# Meeting a greasy, charged strand face on a Cupin domain

How does a nanobody hold a surface that is oily and charged at once? The target is a Cupin protein from Enterobacterales, and cupins are known for their barrel-shaped β fold. The site lies mostly on strands. The target's I5, F7, V13, F17, F27, F29 and V31 offer oily surface, but its R15, R88 and K32 add positive charge and its D86 a negative one. A binder needs side chains that cover the oily parts without leaving the charges unanswered.

Every structure and every binding outcome described here is a computer prediction, and none has been measured.

Target sequence: MYRDIYFFDGRSVIRNFQDEYDNLVTFGFMVKGKYRWLAETTEHFRIYSGEAYFIIEGKRTLVQSGDEIIVPKNLTFEVEVTEHLDYRCFYD

Starting nanobody sequence: QVQLVESGGGLVQAGGSLRLSCAASGSISGFFFVGWYRQAPGKQRELVAVILITGITGYADSVEGRSTISSDNAKNTVYLQLSSLKPEDTAVYYCNARPMGMDLSSEGGTYWGQGTQVTVSS

Residues are numbered sequentially along each chain, not by an antibody scheme. In the starting model, the binder's F32 (CDR1) covers the target's I5, V13 and R15, its I53 (CDR2) meets F7, and its R98 (CDR3) forms a salt bridge with D86. This design is the first parent sequence.

## The CDR3 loop and the CDR1 ring

What does a positive charge do at L104? This CDR3 residue has no steady contact with the target, and the mutation is L104R.

Predicted binding is strongly reduced, and the model no longer places the complex with confidence, so there are no new contacts to read. Exchanging an oily side chain for a charged one may be the problem, but the contacts do not show why. The parent sequence stays.

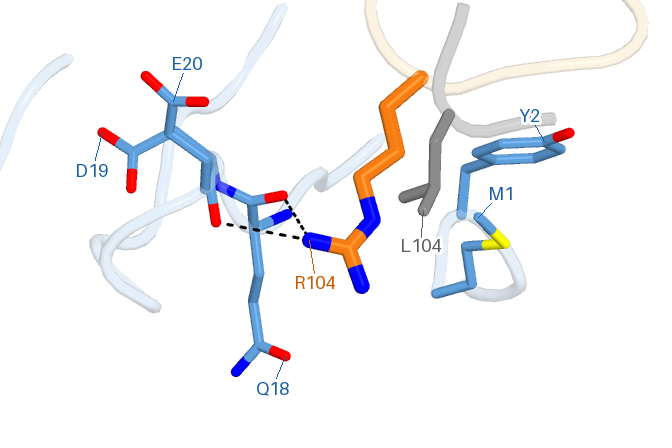
L104R in close-up, with the old side chain in gray, the new one in orange and the target's M1, Y2, Q18, D19 and E20 in blue. Throughout, dashed lines are the polar contacts of just the one model drawn; only those that persist from model to model count as bonds in the text.

What if the CDR1 ring gains a hydroxyl? F32 lies against the target's I5, V13 and R15, and the mutation is F32Y.

Predicted binding is improved, and F32Y is carried into the new parent sequence. Y32 keeps all three contacts and adds the target's F7. Nearby, the side chain of T54 now hydrogen-bonds to the backbone of G10, and I56 also reaches G10, while M100 and M102 give up contacts with R15 and M102 leaves F17. Tyrosine probably suits this patch because it is both aromatic and polar, like the mixed surface beneath it.

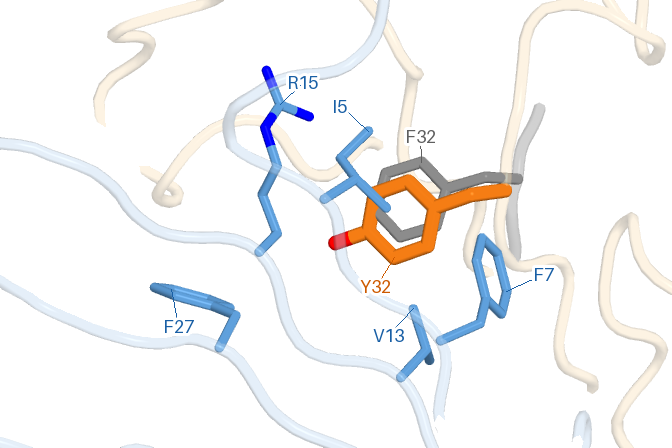
F32Y in close-up, with the target's I5, F7, V13, R15 and F27.

## Across the three loops

Can four contact positions change together? The variant is I53L + Y59A + R98H + M100K. In the parent sequence I53 covers the target's F7, the backbone of Y59 hydrogen-bonds to H84, R98 pairs with D86 while sitting close to the like-charged R88, and M100 rests on Y2.

The variant is predicted to destabilize the complex severely, with no reliable placement of the binder. Histidine is usually a weaker positive partner for an aspartate than arginine, which may contribute, but the four mutations cannot be separated. None is kept.

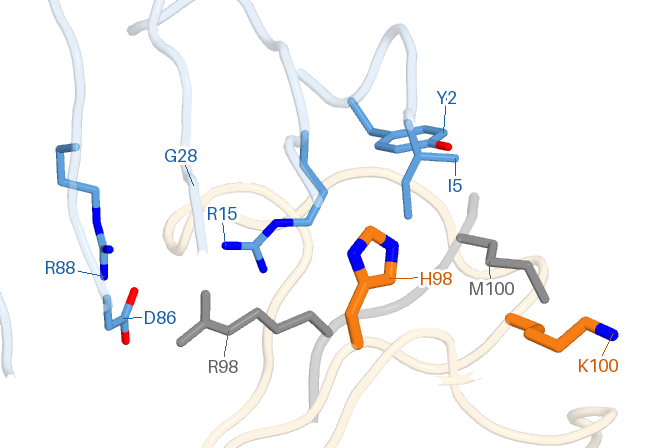
R98H and M100K in close-up, with the target's Y2, I5, R15, G28, D86 and R88.

Does a large aromatic help at S105? This CDR3 serine has no steady contact with the target, and the mutation is S105Y.

Predicted binding is essentially unchanged, and the parent sequence stays. Y105 finds no steady contact either. Elsewhere M100 regains its backbone hydrogen bond to R15 and M102 its packing there, while T54 loses its bond to the backbone of G10. Size alone seems to bring little where there is nothing steady to touch.

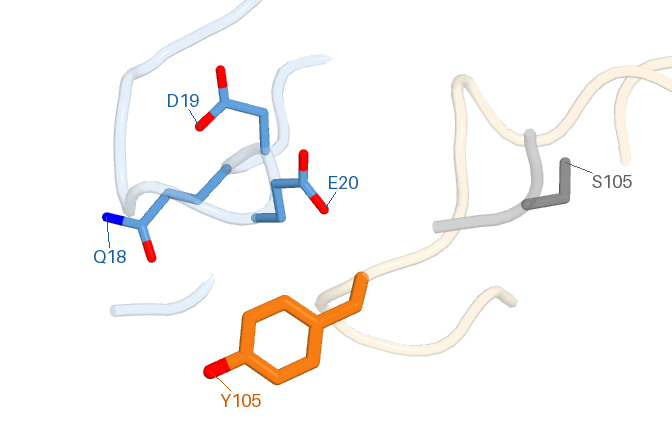
S105Y in close-up, the old binder laid onto the new pose, with the target's Q18, D19 and E20.

What if the CDR1 hydroxyl is removed while three other positions change? The variant is Y32F + L52Y + G101S + G109N. Y32 covers the target's I5, F7, V13 and R15, L52 lies on R11, the backbone of G101 hydrogen-bonds to R15, and G109 has no steady contact.

Predicted binding is strongly reduced, again without a trustworthy pose, and the parent sequence stays. The starting design already carried F32 and was modelled with a clear interface, so Y32F alone probably does not account for the whole loss. Which of the others matters cannot be told.

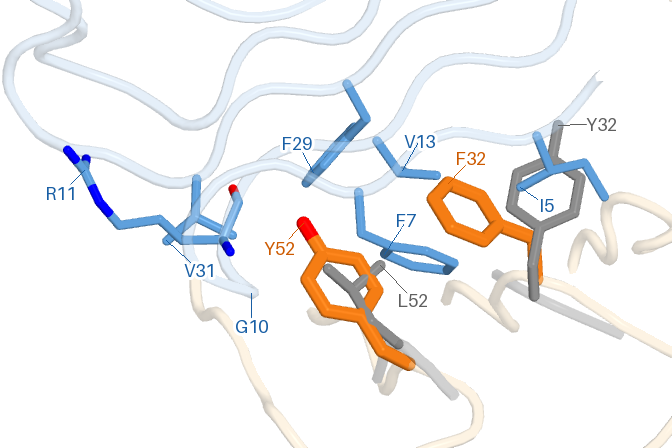
Y32F and L52Y in close-up, the variant laid onto the earlier design's pose, with the target's I5, F7, G10, R11, V13, F29 and V31.

Could bulkier or greasier side chains serve CDR1 and CDR2? The variant is Y32I + I53F + G58V + Y59W. Y32 and I53 both meet the target's F7, with Y32 also on I5, V13 and R15; G58 only grazes H84, and the backbone of Y59 hydrogen-bonds to H84.

The complex is predicted to be badly destabilized, and its pose is unreliable. The parent sequence stays. Isoleucine has neither the ring nor the hydroxyl of Y32, which is a plausible part of the loss, though not an isolated one.

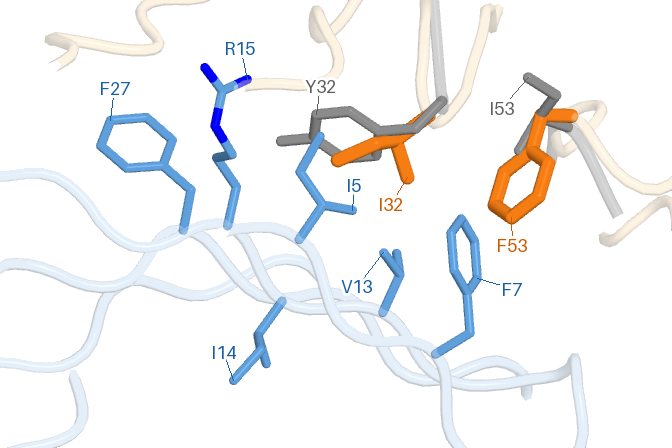
Y32I and I53F in close-up, the variant laid onto the earlier design's pose, with the target's I5, F7, V13, I14, R15 and F27.

What do four milder swaps do? The variant is T54S + G58Q + P99V + L104V. T54 touches the target's F7 and its side chain hydrogen-bonds to the backbone of G10, G58 grazes H84, the backbone of P99 hydrogen-bonds to R15, and L104 brushes F17.

Predicted binding is reduced, and the parent sequence stays. The binder sits differently. S54 keeps the G10 bond and touches Y6, Q58 reaches V31 and the backbone of K32, and V104 meets F17 and V25, but V99 loses its hold on R15. New contacts evidently do not guarantee a better prediction, and no single mutation can be blamed.

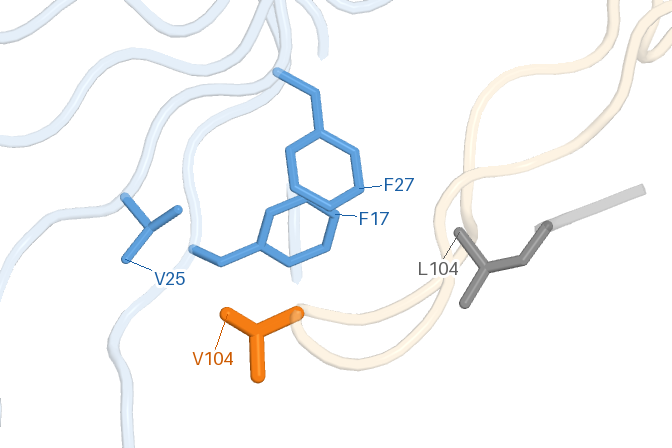
L104V in close-up, the old binder laid onto the new pose, with the target's F17, V25 and F27.

## The charged pair and the CDR2 edge

Is any positive charge good enough at position 98? R98 forms a salt bridge with the target's D86 and lies close to R88, and the mutation is R98K.

Predicted binding is reduced, so R98 stays. K98 keeps the salt bridge, and the close approach to R88 remains, yet T54 loses its hydrogen bond to the backbone of G10. Arginine's larger charged group may suit this spot better than lysine's smaller one.

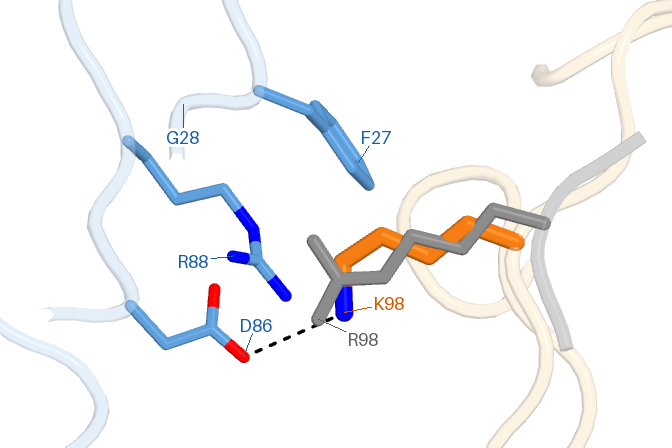
R98K in close-up, with the target's F27, G28, D86 and R88.

Would an aromatic ring meet the target's F7 better than I53 does? The mutation is I53F, and I53 packs directly against that phenylalanine.

Predicted binding is reduced, and the parent sequence stays. F53 merely grazes F7. The backbone of L47 gains a hydrogen bond to S49, but T54 and I56 lose their contacts with G10. The larger ring probably fits this place less well than the compact isoleucine.

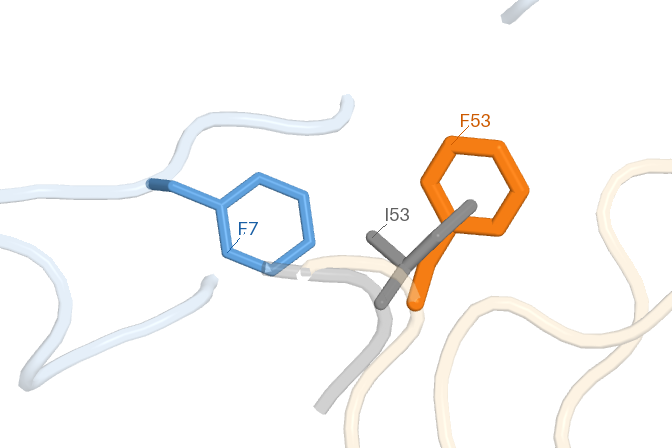
I53F in close-up, with the target's F7.

What does a single methyl group do at G58? This CDR2 glycine only skims the target's H84, and the mutation is G58A.

Predicted binding is improved, and G58A joins F32Y in the new parent sequence. A58 now rests on V31 and H84, and the backbone of M100 hydrogen-bonds to R15, although T54 loses its bond to G10. A small oily group likely covers surface that glycine leaves bare.

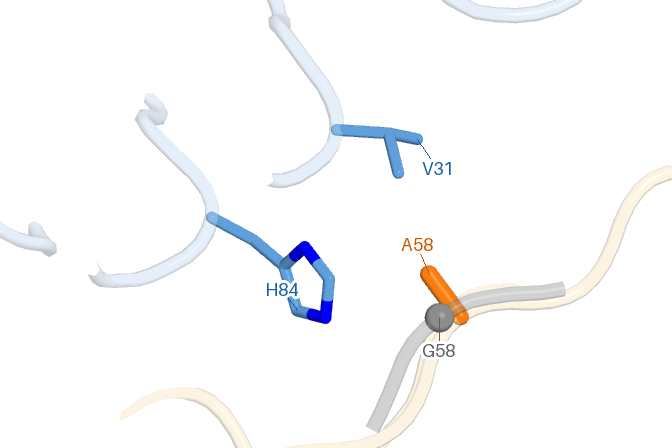
G58A in close-up, with the target's V31 and H84.

## The CDR3 tip, with CDR1 beside it

Does the negative charge of D103 matter? It has no steady contact with the target, and the mutation is D103Q.

Predicted binding is about the same, so the parent sequence stays. Q103 makes no steady contact either, which suggests that the charge does little here.

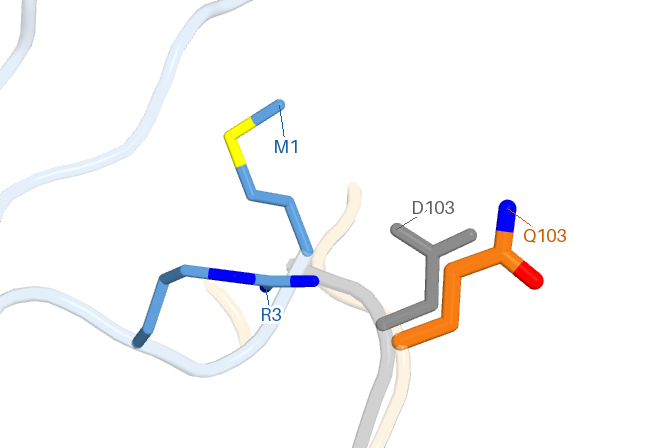
D103Q in close-up, with the target's M1 and R3.

What if that charge is kept while CDR1 and the CDR3 tip change? The variant is S29T + Y32T + G101K + D103E. Y32 covers the target's I5, V13 and R15, G101 skims M1 and Y2, and S29 and D103 have no steady contact.

The variant is predicted to destabilize the complex strongly, and the parent sequence stays. The pose shifts: T32 touches D4 and hydrogen-bonds to R15, I53 and T54 slide from F7 to Y6, R98 reaches F27, and M100 loses its backbone bond to R15. K101 finds no steady partner. Threonine is too small to replace tyrosine's ring, a likely factor among four mutations.

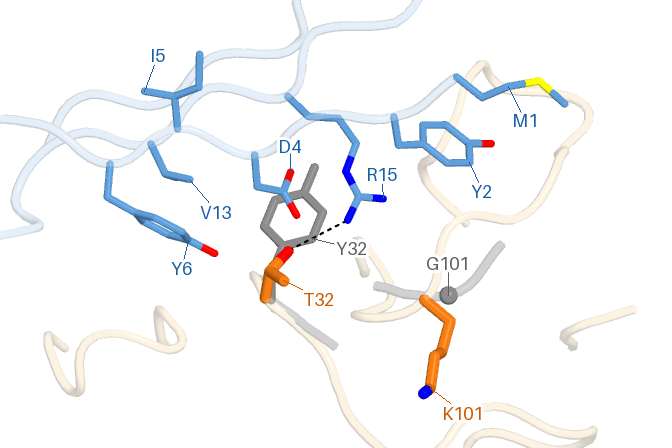
Y32T and G101K in close-up, with the target's M1, Y2, D4, I5, Y6, V13 and R15.

How does a smaller neutral side chain fare at D103? The aspartate still has no steady contact, and the mutation is D103N.

Predicted binding is essentially unchanged, and D103 stays. N103 touches nothing steadily, though neighbouring M102 now reaches the target's R3. As with glutamine, losing the charge appears to cost little.

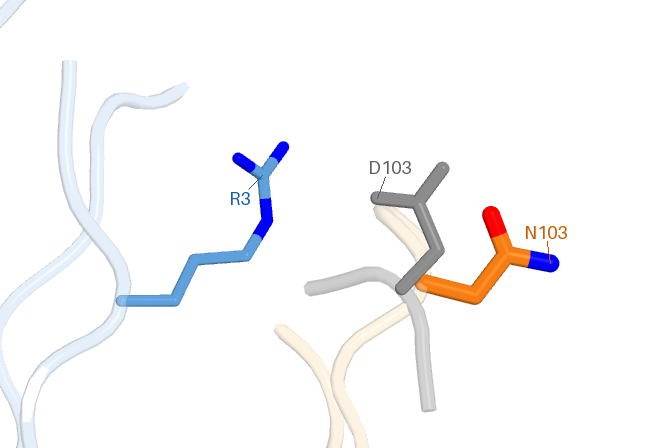
D103N in close-up, with the target's R3.

Can a more flexible oily side chain replace L104? The leucine now lies against the target's R15, and the mutation is L104M.

Predicted binding stays level, and the parent sequence is kept. M104 touches F17 instead of R15. Both side chains are oily and similar in size, which may be why the exchange is neutral.

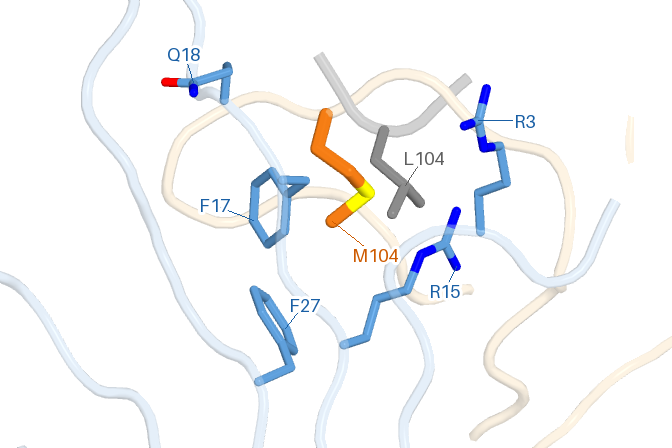
L104M in close-up, with the target's R3, R15, F17, Q18 and F27.

What happens if G108 becomes a proline? The glycine grazes the target's F17 and F27, and the mutation is G108P.

Predicted binding is reduced, and the parent sequence stays. P108 does pack against F17, but I56 loses G10. The contacts do not clearly explain the result.

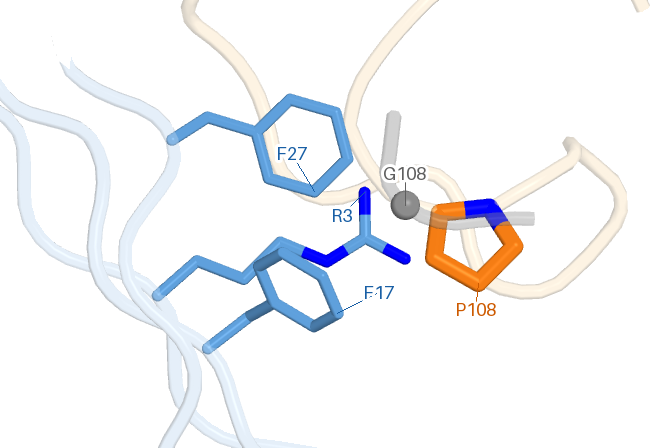
G108P in close-up, with the target's R3, F17 and F27.

And if that proline comes with three larger side chains? The variant is G101R + L104F + S105Y + G108P. G101 skims the target's M1 and Y2, L104 lies on R15, S105 grazes Q18, D19 and E20, and G108 brushes F17 and F27.

Predicted binding is improved, and all four mutations enter the new parent sequence. R101 hydrogen-bonds to Y2 and packs against it. Y105 only brushes M1, while F104 and P108 have no steady contact. R101 is the one newcomer with a firm grip, so it may contribute, but the four were not tested apart in this setting.

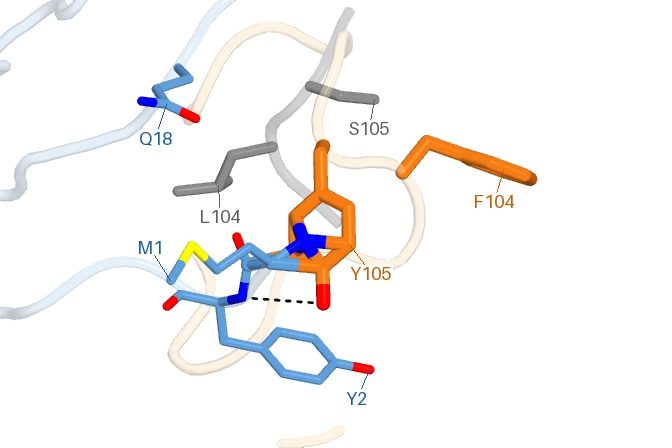
L104F and S105Y in close-up, the old binder laid onto the new pose, with the target's M1, Y2 and Q18.

## The oily centre and its edges

Can the centre of the interface be trimmed? The variant is Y32S + L52I + T54S + M100V. Y32 covers the target's I5, V13 and R15, L52 meets F7 and V13, T54 touches F7, and the backbone of M100 hydrogen-bonds to R15.

Predicted binding is strongly reduced, and the model finds no dependable pose. The parent sequence stays. Serine cannot offer the broad aromatic surface of Y32, a likely but unisolated contribution.

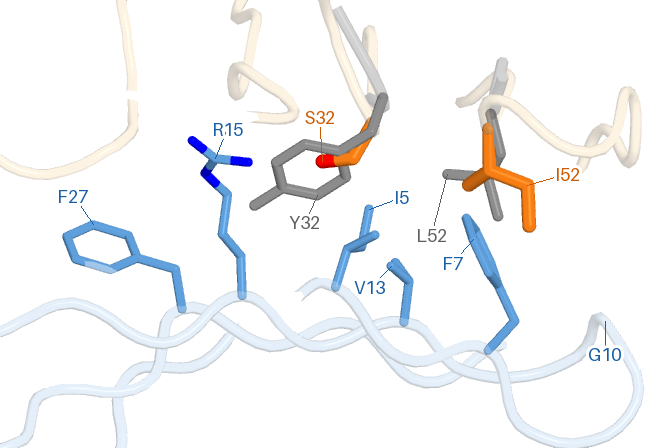
Y32S and L52I in close-up, with the target's I5, F7, G10, V13, R15 and F27.

Is there room for a large ring at T110? This CDR3 threonine packs against the target's F27, and the mutation is T110W.

The complex is predicted to be strongly destabilized, so T110 stays. W110 touches both F27 and Y48, and A58 gains V31, but the backbone hydrogen bonds from L47 to S49 and from P99 to R15 disappear. The much larger side chain probably disturbs its surroundings more than its extra contact repays.

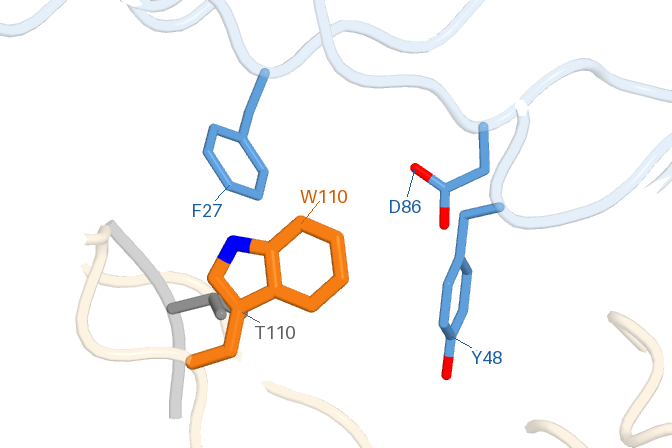
T110W in close-up, with the target's F27, Y48 and D86.

Would a longer, polar side chain improve on A58? The alanine rests on the target's F29 and H84, and the mutation is A58Q.

Predicted binding is strongly reduced, and A58 stays. The pose shifts: Q58 moves to V31 and P108 meets F27, while Y37 loses Y48 and L47 loses its backbone bond to S49. Glutamine is probably too large and polar for a place that suits a methyl group.

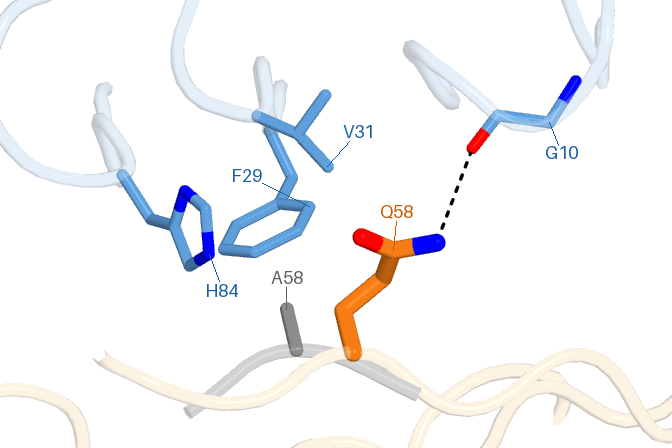
A58Q in close-up, with the target's G10, F29, V31 and H84.

## What this target wants from a binder

The best design overall is the last parent sequence, which carries F32Y + G58A + G101R + L104F + S105Y + G108P. Its predicted binding is far better than that of the starting design, and its modelled interface is moderately confident.

Best design sequence: QVQLVESGGGLVQAGGSLRLSCAASGSISGFYFVGWYRQAPGKQRELVAVILITGITAYADSVEGRSTISSDNAKNTVYLQLSSLKPEDTAVYYCNARPMRMDFYSEPGTYWGQGTQVTVSS

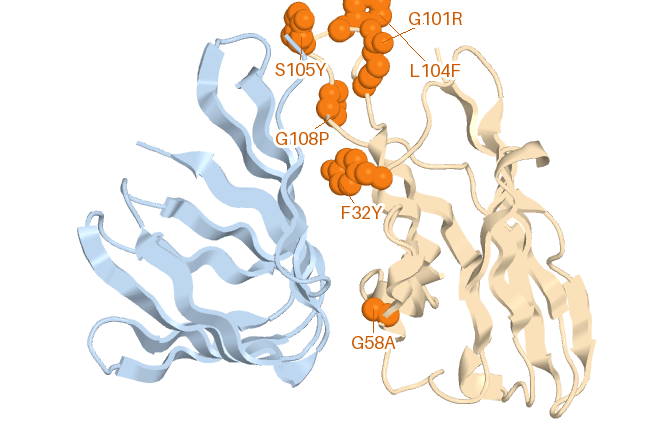
The whole complex, with the target in pale blue, the binder in pale orange and the side chains that differ from the start as orange spheres.

The predictions favor an aromatic side chain with a hydroxyl at position 32, over the target's I5, V13 and R15. Tyrosine beat phenylalanine there in a direct comparison, while isoleucine, threonine and serine appeared only in combinations that fared much worse.

At position 98 they favor arginine facing D86, since lysine alone was weaker even with the salt bridge intact. Histidine was tried only alongside other mutations. At 53, facing F7, isoleucine is preferred to phenylalanine, and leucine remains unresolved.

Position 58 wants something small and oily: alanine improved on glycine, and glutamine was much worse than alanine. Position 110 favors threonine against F27 and argues against tryptophan.

The CDR3 tip is more forgiving in places. Position 103 accepts neutral side chains, and 104 accepts methionine in place of leucine, but an arginine there is best avoided. Arginine at 101, reaching Y2, is promising but unproven on its own. Proline at 108 was unfavorable alone and acceptable only within the group of four.

The framework also contributes, with Y37 and W112 on Y48, L47 on F29 and H84, and D61 paired with K32. These positions were never varied, so keeping them is the cautious choice. Above all, the predictions warn against judging a mutation by the contacts it adds, because several variants gained contacts and were still predicted to bind less well.